Researcher: The target is a bacterial cupin: MGEIFEKEDRVDGWVLYILKDRDMRARVRHLNPAAEMGLHSTEGWEEFIHIIGGSGEVFTKPPLSRGQWKSVERGWTFYLHKNTEHCLKASEDGMTYLAVVVRDGFRWRDEKRTTLGDILKDLKSYIKERI

The starting nanobody, numbered sequentially along its chain, is: QVQLQESGGGLVQAGGSLRLSCTVSGRTLDNYALGWFRQAAGKGREFVAAMTWRTGNSYHTDSVKGRFTISKDSAKNTMYLQMNSLKPEDTAVYYCAHIKYGNYGIRPENYENWGQGTQVTVSS

Structure prediction before any mutation:
């Protein structure tokens, strides 16, 4: 089965796994107040992040570049290319976000602009096509 | 090679205290979390507490909240578990391990490079 609705507690909050499949994964993640997730890389995946609630900062470091922090809040959308080191840090209000990742070769929507609706449409289409 | 070594276990009466130590060699911990698990006789490994190294965020399982406190000494690459108000139910082998890269979970499969364990026995 390519989809799972499984909640997992974490040191920094929790995650709700929505889809774990070969070419696409999706999850809702919560960071507790003032928590920071572990630094990690998208590796062979591309990642879309949409802030559902709260606020904080996002660190990103694509290959051969300096890392940068940027403030984010509810409604904000962020796209990460392959091999991008990143982490998110919640404000004192905590932070909840949707993360959708796709493996190399999966066709994203137009990279010029990304909306929550576009990402949900892609996720919905993927689930219908493969389940 | 990454190695984790626990120490500080022993025999203590109910209501007593112990402090466990976990010293890590062969790895910089800035992007990791360290965790304590315990295994009572005949049971699986149970999450006790963990902390993120860089930010110091911690999470304790409900049964130890208020009694156990996780902390660190960055200069010594050492994590501690201060265990107060010990109960016979806390009797177990205590293990430390560090999180696999980037995943600050609380399940045993999220962790690697397990230490050999230290026995804690709480008598009534």
């Amino acid at each position: 089965m390519g989809e799972i609705f499984e909640k997992e507690d974490r040191v920094d909050g929790w995650v709700l796994y929505i889809l774990k499949d070969r070419d696409m994964r999706a999850r809702v993640r919560h960071l507790n107040p003032a928590a920071e997730m572990g630094l990690h890389s998208t590796e062979g995946w591309e990642e879309f992040i949409h802030i559902i609630g709260g606020s904080g900062e996002v660190f990103t470091k694509p290959p051969l570049s300096r890392g940068q922090w940027k403030s984010v809040e509810r409604g904000w959308t962020f796209y990460l290319h392959k091999n991008t080191e990143h982490c998110l840090k919640a404000s004192e209000d905590g932070m909840t976000y949707l993360a959708v990742v796709v493996r190399d070769g999966f066709r994203w929507r137009d990279e010029k602009r990304t909306t929550l609706g576009d990402i949900l449409k892609d996720l919905k289409s993927y689930i219908k096509e493969r389940i | 090679q990454v190695q984790l070594q626990e120490s500080g276990g022993g025999l203590v009466q109910a209501g007593g205290s112990l402090r466990l130590s976990c010293t890590v060699s062969g790895r910089t911990l800035d992007n990791y979390a360290l965790g304590w698990f315990r295994q009572a006789a005949g049971k699986g490994r149970e999450f006790v507490a963990a902390m993120t190294w860089r930010t110091g965020n911690s999470y304790h399982t409900d049964s130890v909240k208020g009694r156990f406190t996780i902390s660190k000494d960055s200069a010594k690459n050492t994590m501690y578990l201060q265990m107060n108000s010990l109960k016979p139910e806390d009797t177990a082998v205590y293990y430390c391990a560090h999180i696999k890269y980037g995943n600050y979970g609380i399940r045993p499969e999220n962790y690697e490079n397990w230490g050999q364990g230290t026995q804690v026995t709480v008598s009534s």

Modeller: All structures and outcomes here are computed predictions, with no laboratory measurement behind them.

Researcher: What does N110D do in the binder's CDR3?

Modeller: It is predicted to diminish binding sharply. N110 only grazes the target's E8, and with aspartate there the complex has no reliable placement. A negative charge near a glutamate could be repulsive, though so faint a contact hardly explains so large an effect. The starting design stays.

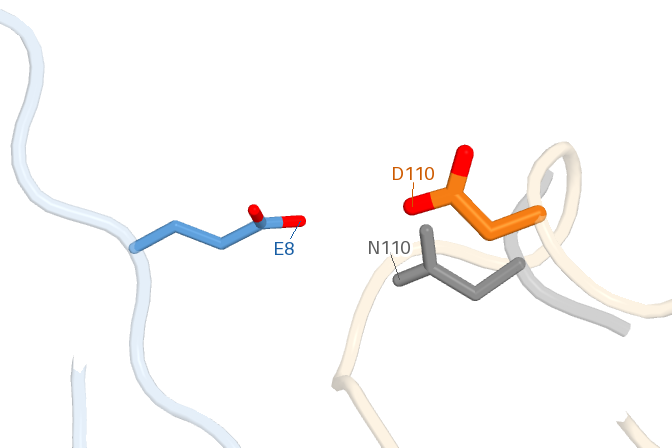
N110D beside the target's E8, overlaid on the earlier pose, with the old side chain gray, the new one orange and target residues blue. The close-ups each come from a single predicted structure, whose polar contacts are dashed; only those that persist from model to model count as bonds in the text.

Researcher: How about Y101V, G102D and Y104W together, all in CDR3?

Modeller: That is a large predicted loss. The binder's Y101 lies against the target's L39 and H40, hydrogen bonding to the L39 backbone and to E85. G102 skims the same target loop, while Y104 rests on V11, D12, M37 and G38 and pairs its backbone with that of V11. The variant finds no dependable pose. Valine lacks tyrosine's reach, and the other replacements add bulk, but the blame cannot be divided among them.

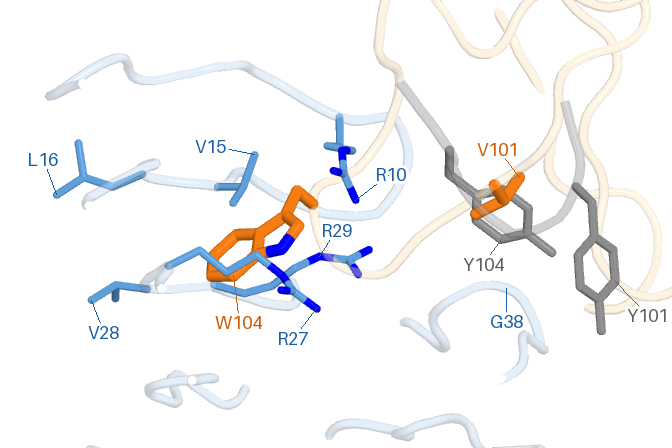
Y104W and Y101V overlaid on the earlier pose, with target residues including R10, R27, R29 and G38.

Researcher: And Y104H by itself?

Modeller: Predicted binding falls steeply, and the nanobody no longer settles convincingly on the target. Histidine could in principle keep the backbone hydrogen bond to the target's V11, so the side chain is the likelier issue. Its smaller, more polar ring may be a poor substitute for tyrosine against V11 and M37.

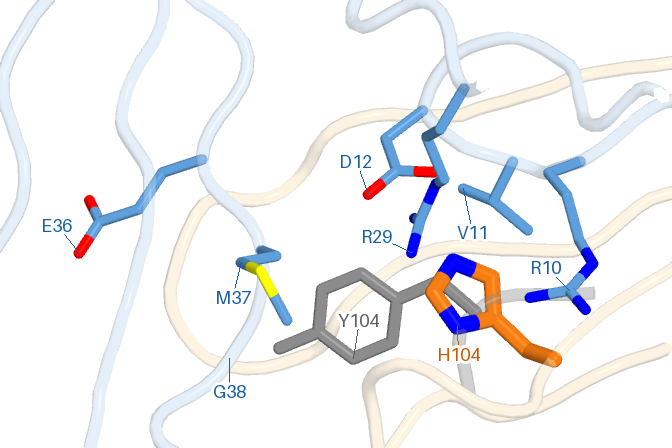
Y104H with target residues including V11, D12, M37 and G38.

Researcher: What happens with T52G in CDR2?

Modeller: A large loss is predicted. The binder's T52 sits against the target's V11, as do A50 and Y104, and with glycine the docking becomes uncertain. Removing the side chain probably leaves a gap beside that valine, and may also loosen CDR2.

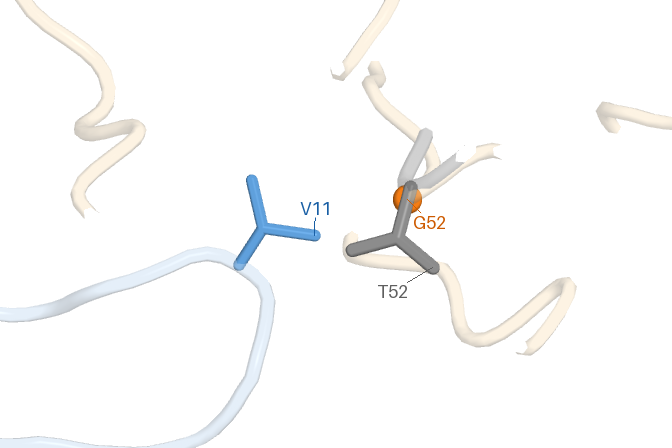
T52G next to the target's V11.

Researcher: What about G105L, back in CDR3?

Modeller: It is expected to diminish binding severely. G105 just brushes the target's R10 and V11, and the leucine variant has no trustworthy pose. There may be little room for a side chain here, or the loop may need a backbone shape that glycine adopts easily.

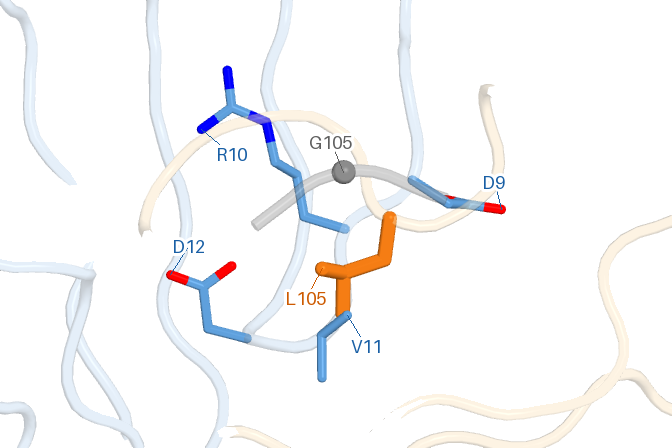
G105L overlaid on the earlier pose, with the target's D9, R10, V11 and D12.

Researcher: Suppose T52Y, Y59F and G105D are combined.

Modeller: The prediction is a heavy loss, with no clear binding arrangement. All these positions face the target's V11: T52 presses on it, while Y59 and G105 touch it lightly. Tyrosine at 52 could crowd it, aspartate again puts a side chain at 105, and phenylalanine removes a hydroxyl near the target's D9. Any of these could be responsible. The starting sequence is still the best design so far.

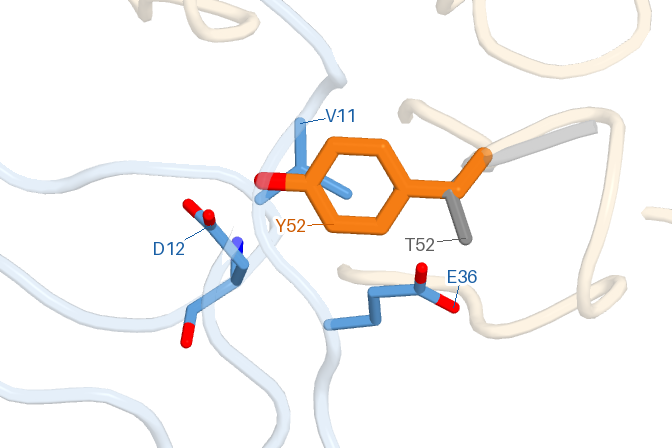
T52Y overlaid on the earlier pose, with the target's V11, D12 and E36.

Researcher: How does a variant with S58P, Y101R and N110D fare?

Modeller: It is predicted to boost binding and becomes the best design so far, with all three edits carried forward. R101 forms a salt bridge with the target's E85, replacing the tyrosine's hydrogen bonds to E85 and the L39 backbone. In CDR2, P58 only grazes V11, as serine did. D110 puts a like charge close to the target's E8.

Elsewhere, the binder's N103 now nestles against R10, while I106 loses contact with D9 and R10, and R107 loses its salt bridge to E8. The new charge pair with E85 is a plausible source of the gain, but no variant isolates it. N110D, so damaging alone, is at least tolerated in this company.

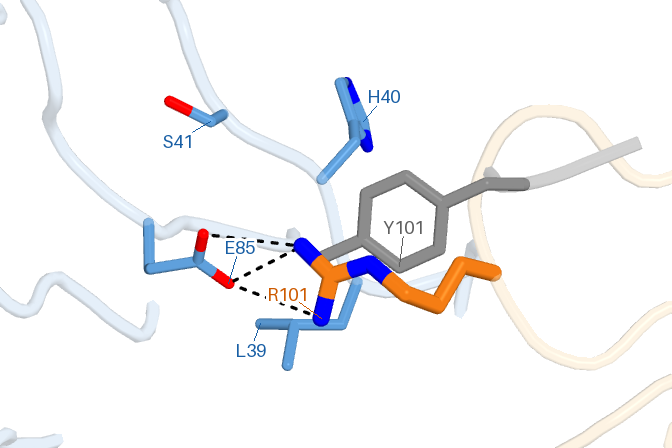
Y101R with the target's L39, H40, S41 and E85.

Researcher: What does N103D do on that background?

Modeller: It brings a predicted gain and is kept. The binder's N103 hydrogen bonds to the target's R10 and lies against it. Aspartate preserves that packing, makes salt bridges with R10 and R29, and hydrogen bonds to H40. Its shape is nearly the same as asparagine's, so the benefit most likely comes from placing a negative charge among the target's arginines.

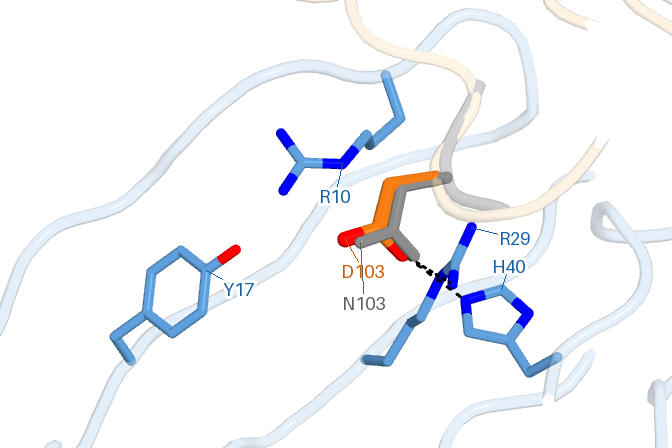
N103D with the target's R10, Y17, R29 and H40.

Researcher: And M51I, in CDR2?

Modeller: That one is predicted to diminish binding, so methionine stays. Either residue makes only marginal contact with the target's V11, and the contacts do not explain the difference.

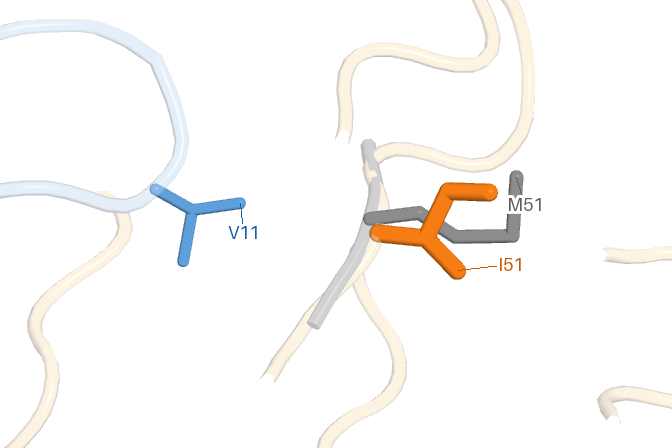
M51I near the target's V11.

Researcher: What if L29R in CDR1 is joined by R101K and Y111F in CDR3?

Modeller: Together they give a large predicted loss. In the best design so far, R101 leans on the target's L39 as well as pairing with E85. The binder's L29 is only just in touch with L39, and Y111 with V11. After the edits, no pose is convincing. Lysine keeps the charge but has less reach and fewer hydrogen bond donors than arginine, which may matter, though the other edits could equally be at fault.

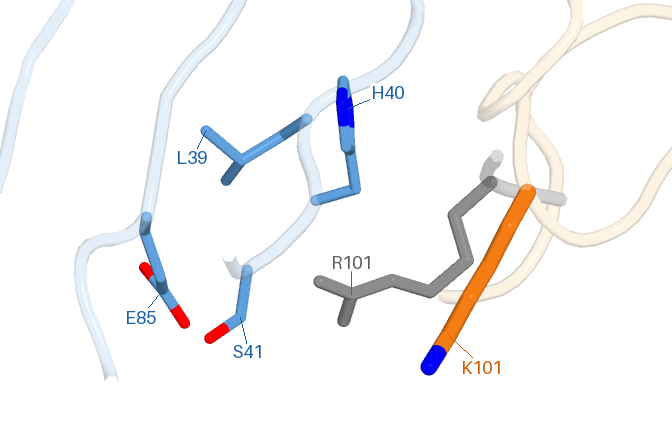
R101K with the target's L39, H40, S41 and E85.

Researcher: What comes of D103G alone?

Modeller: Binding is predicted to drop sharply, leaving the nanobody without a well-defined position. Glycine cannot supply the aspartate's salt bridges to the target's R10 and R29 or its hydrogen bond to H40. Together with the gain from N103D, this suggests that the carboxylate is an anchor, although extra loop flexibility could contribute to the loss.

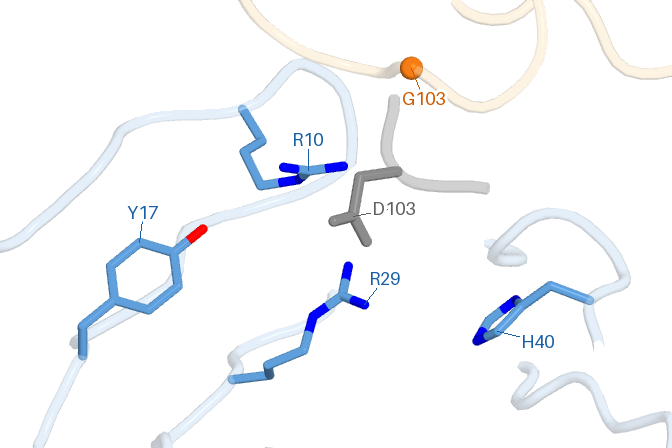
D103G with the target's R10, Y17, R29 and H40.

Researcher: How about K100P, in CDR3?

Modeller: The result is a predicted gain, making this the best design so far. Neither lysine nor proline holds a lasting contact with the target, so the effect is presumably indirect. Proline restricts the backbone and might hold the binder's neighbouring stretch, R101 to Y104, in a shape suited to the site.

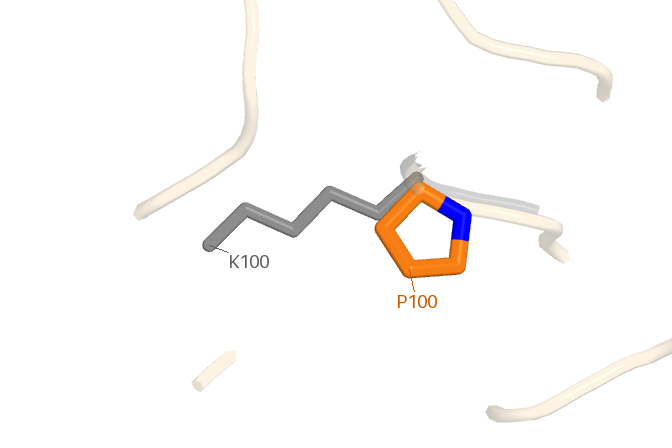
K100P, with no target residue close enough to be drawn.

Researcher: What does Y104F do?

Modeller: It is predicted to diminish binding greatly. Tyrosine's backbone bond to the target's V11 and its packing on V11, D12, M37 and G38 give way to an unresolved pose. Only the hydroxyl is removed, which points to a role for that group, though the contacts show no specific partner for it. Since histidine also fares badly, an aromatic ring alone seems insufficient.

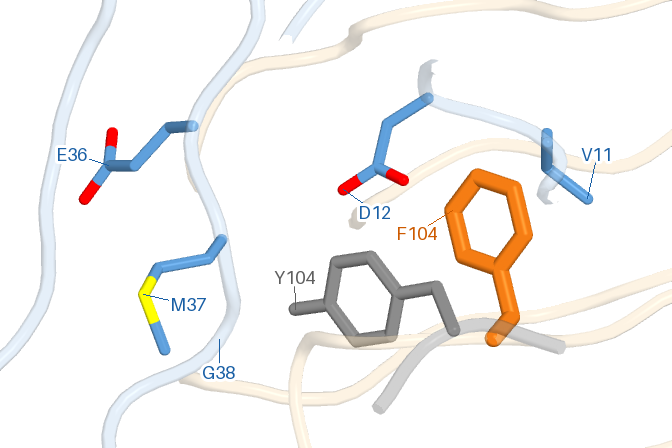
Y104F with the target's V11, D12, E36, M37 and G38.

Researcher: And P58S, D103G and D110N as a set?

Modeller: A large loss is predicted, with no credible docking. Positions 58 and 110 return to their starting residues; P58 has only a glancing contact with the target's V11, and D110 by now has no persistent one. D103G again strips away the links to R10, R29 and H40. That edit was very costly alone, so this variant says little about the reversions.

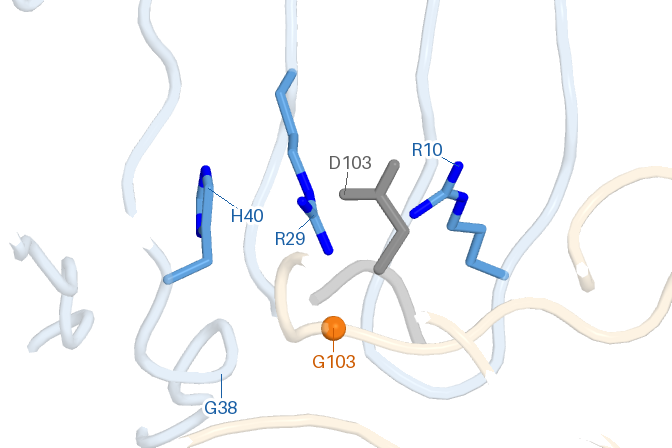
D103G with the target's R10, R29, G38 and H40.

Researcher: What about R101F, D103F and Y111N?

Modeller: This variant also shows a steep predicted loss and cannot be placed with confidence. Phenylalanines can replace neither the salt bridge from R101 to the target's E85 nor those from D103 to R10 and R29. Y111N alters a residue at the fringe of V11. Losing the charge pairs is a reasonable explanation, but the individual effects are not separated.

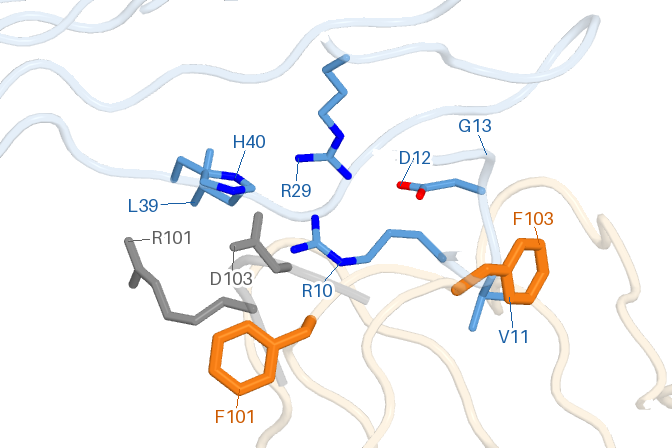
D103F and R101F overlaid on the earlier pose, with target residues including R10, R29, L39 and H40.

Researcher: Which design is best overall?

Modeller: The one carrying S58P, K100P, Y101R, N103D and N110D. It has a confidently modelled interface and a large predicted gain over the start. Its sequence is: QVQLQESGGGLVQAGGSLRLSCTVSGRTLDNYALGWFRQAAGKGREFVAAMTWRTGNPYHTDSVKGRFTISKDSAKNTMYLQMNSLKPEDTAVYYCAHIPRGDYGIRPEDYENWGQGTQVTVSS

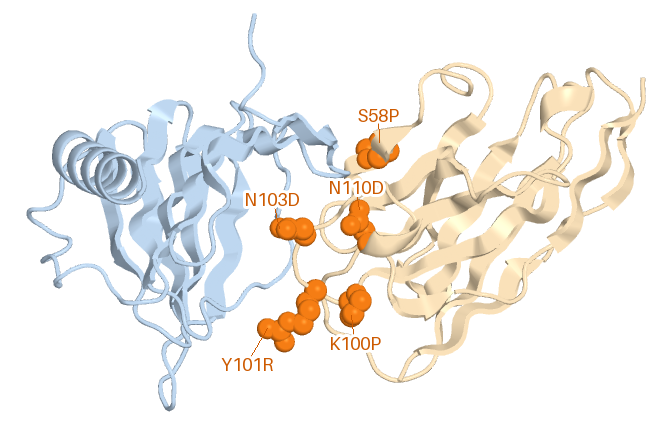
The whole final complex, with the target pale blue, the binder pale orange and side chains that differ from the start as orange spheres.

Researcher: So what does this target want from a binder?

Modeller: The predictions favor close packing around the target's V11, with complementary charges nearby. The binder's A50, T52, Y59 and Y104 surround that valine, and the backbones of Y104 and G102 hydrogen bond to those of V11 and L39. An acidic residue at 103 suits the target's R10, R29 and H40, and arginine at 101 suits E85, although its benefit is seen only in combination.

In the final model, the binder's R54 pairs with E36, N57 hydrogen bonds to the P33 backbone and Y59 to D9. The contacts of I106 with R10 and R107 with E8 are present again. None of these is tested by a single edit.

The predictions also favor keeping tyrosine at 104, threonine at 52, glycine at 105 and methionine at 51, with proline at 100 probably supporting the loop. They argue against removing the charge at 103, swapping Y104 even for a similar ring, adding bulk at 105, or introducing an acid near the target's E8 with no accompanying change.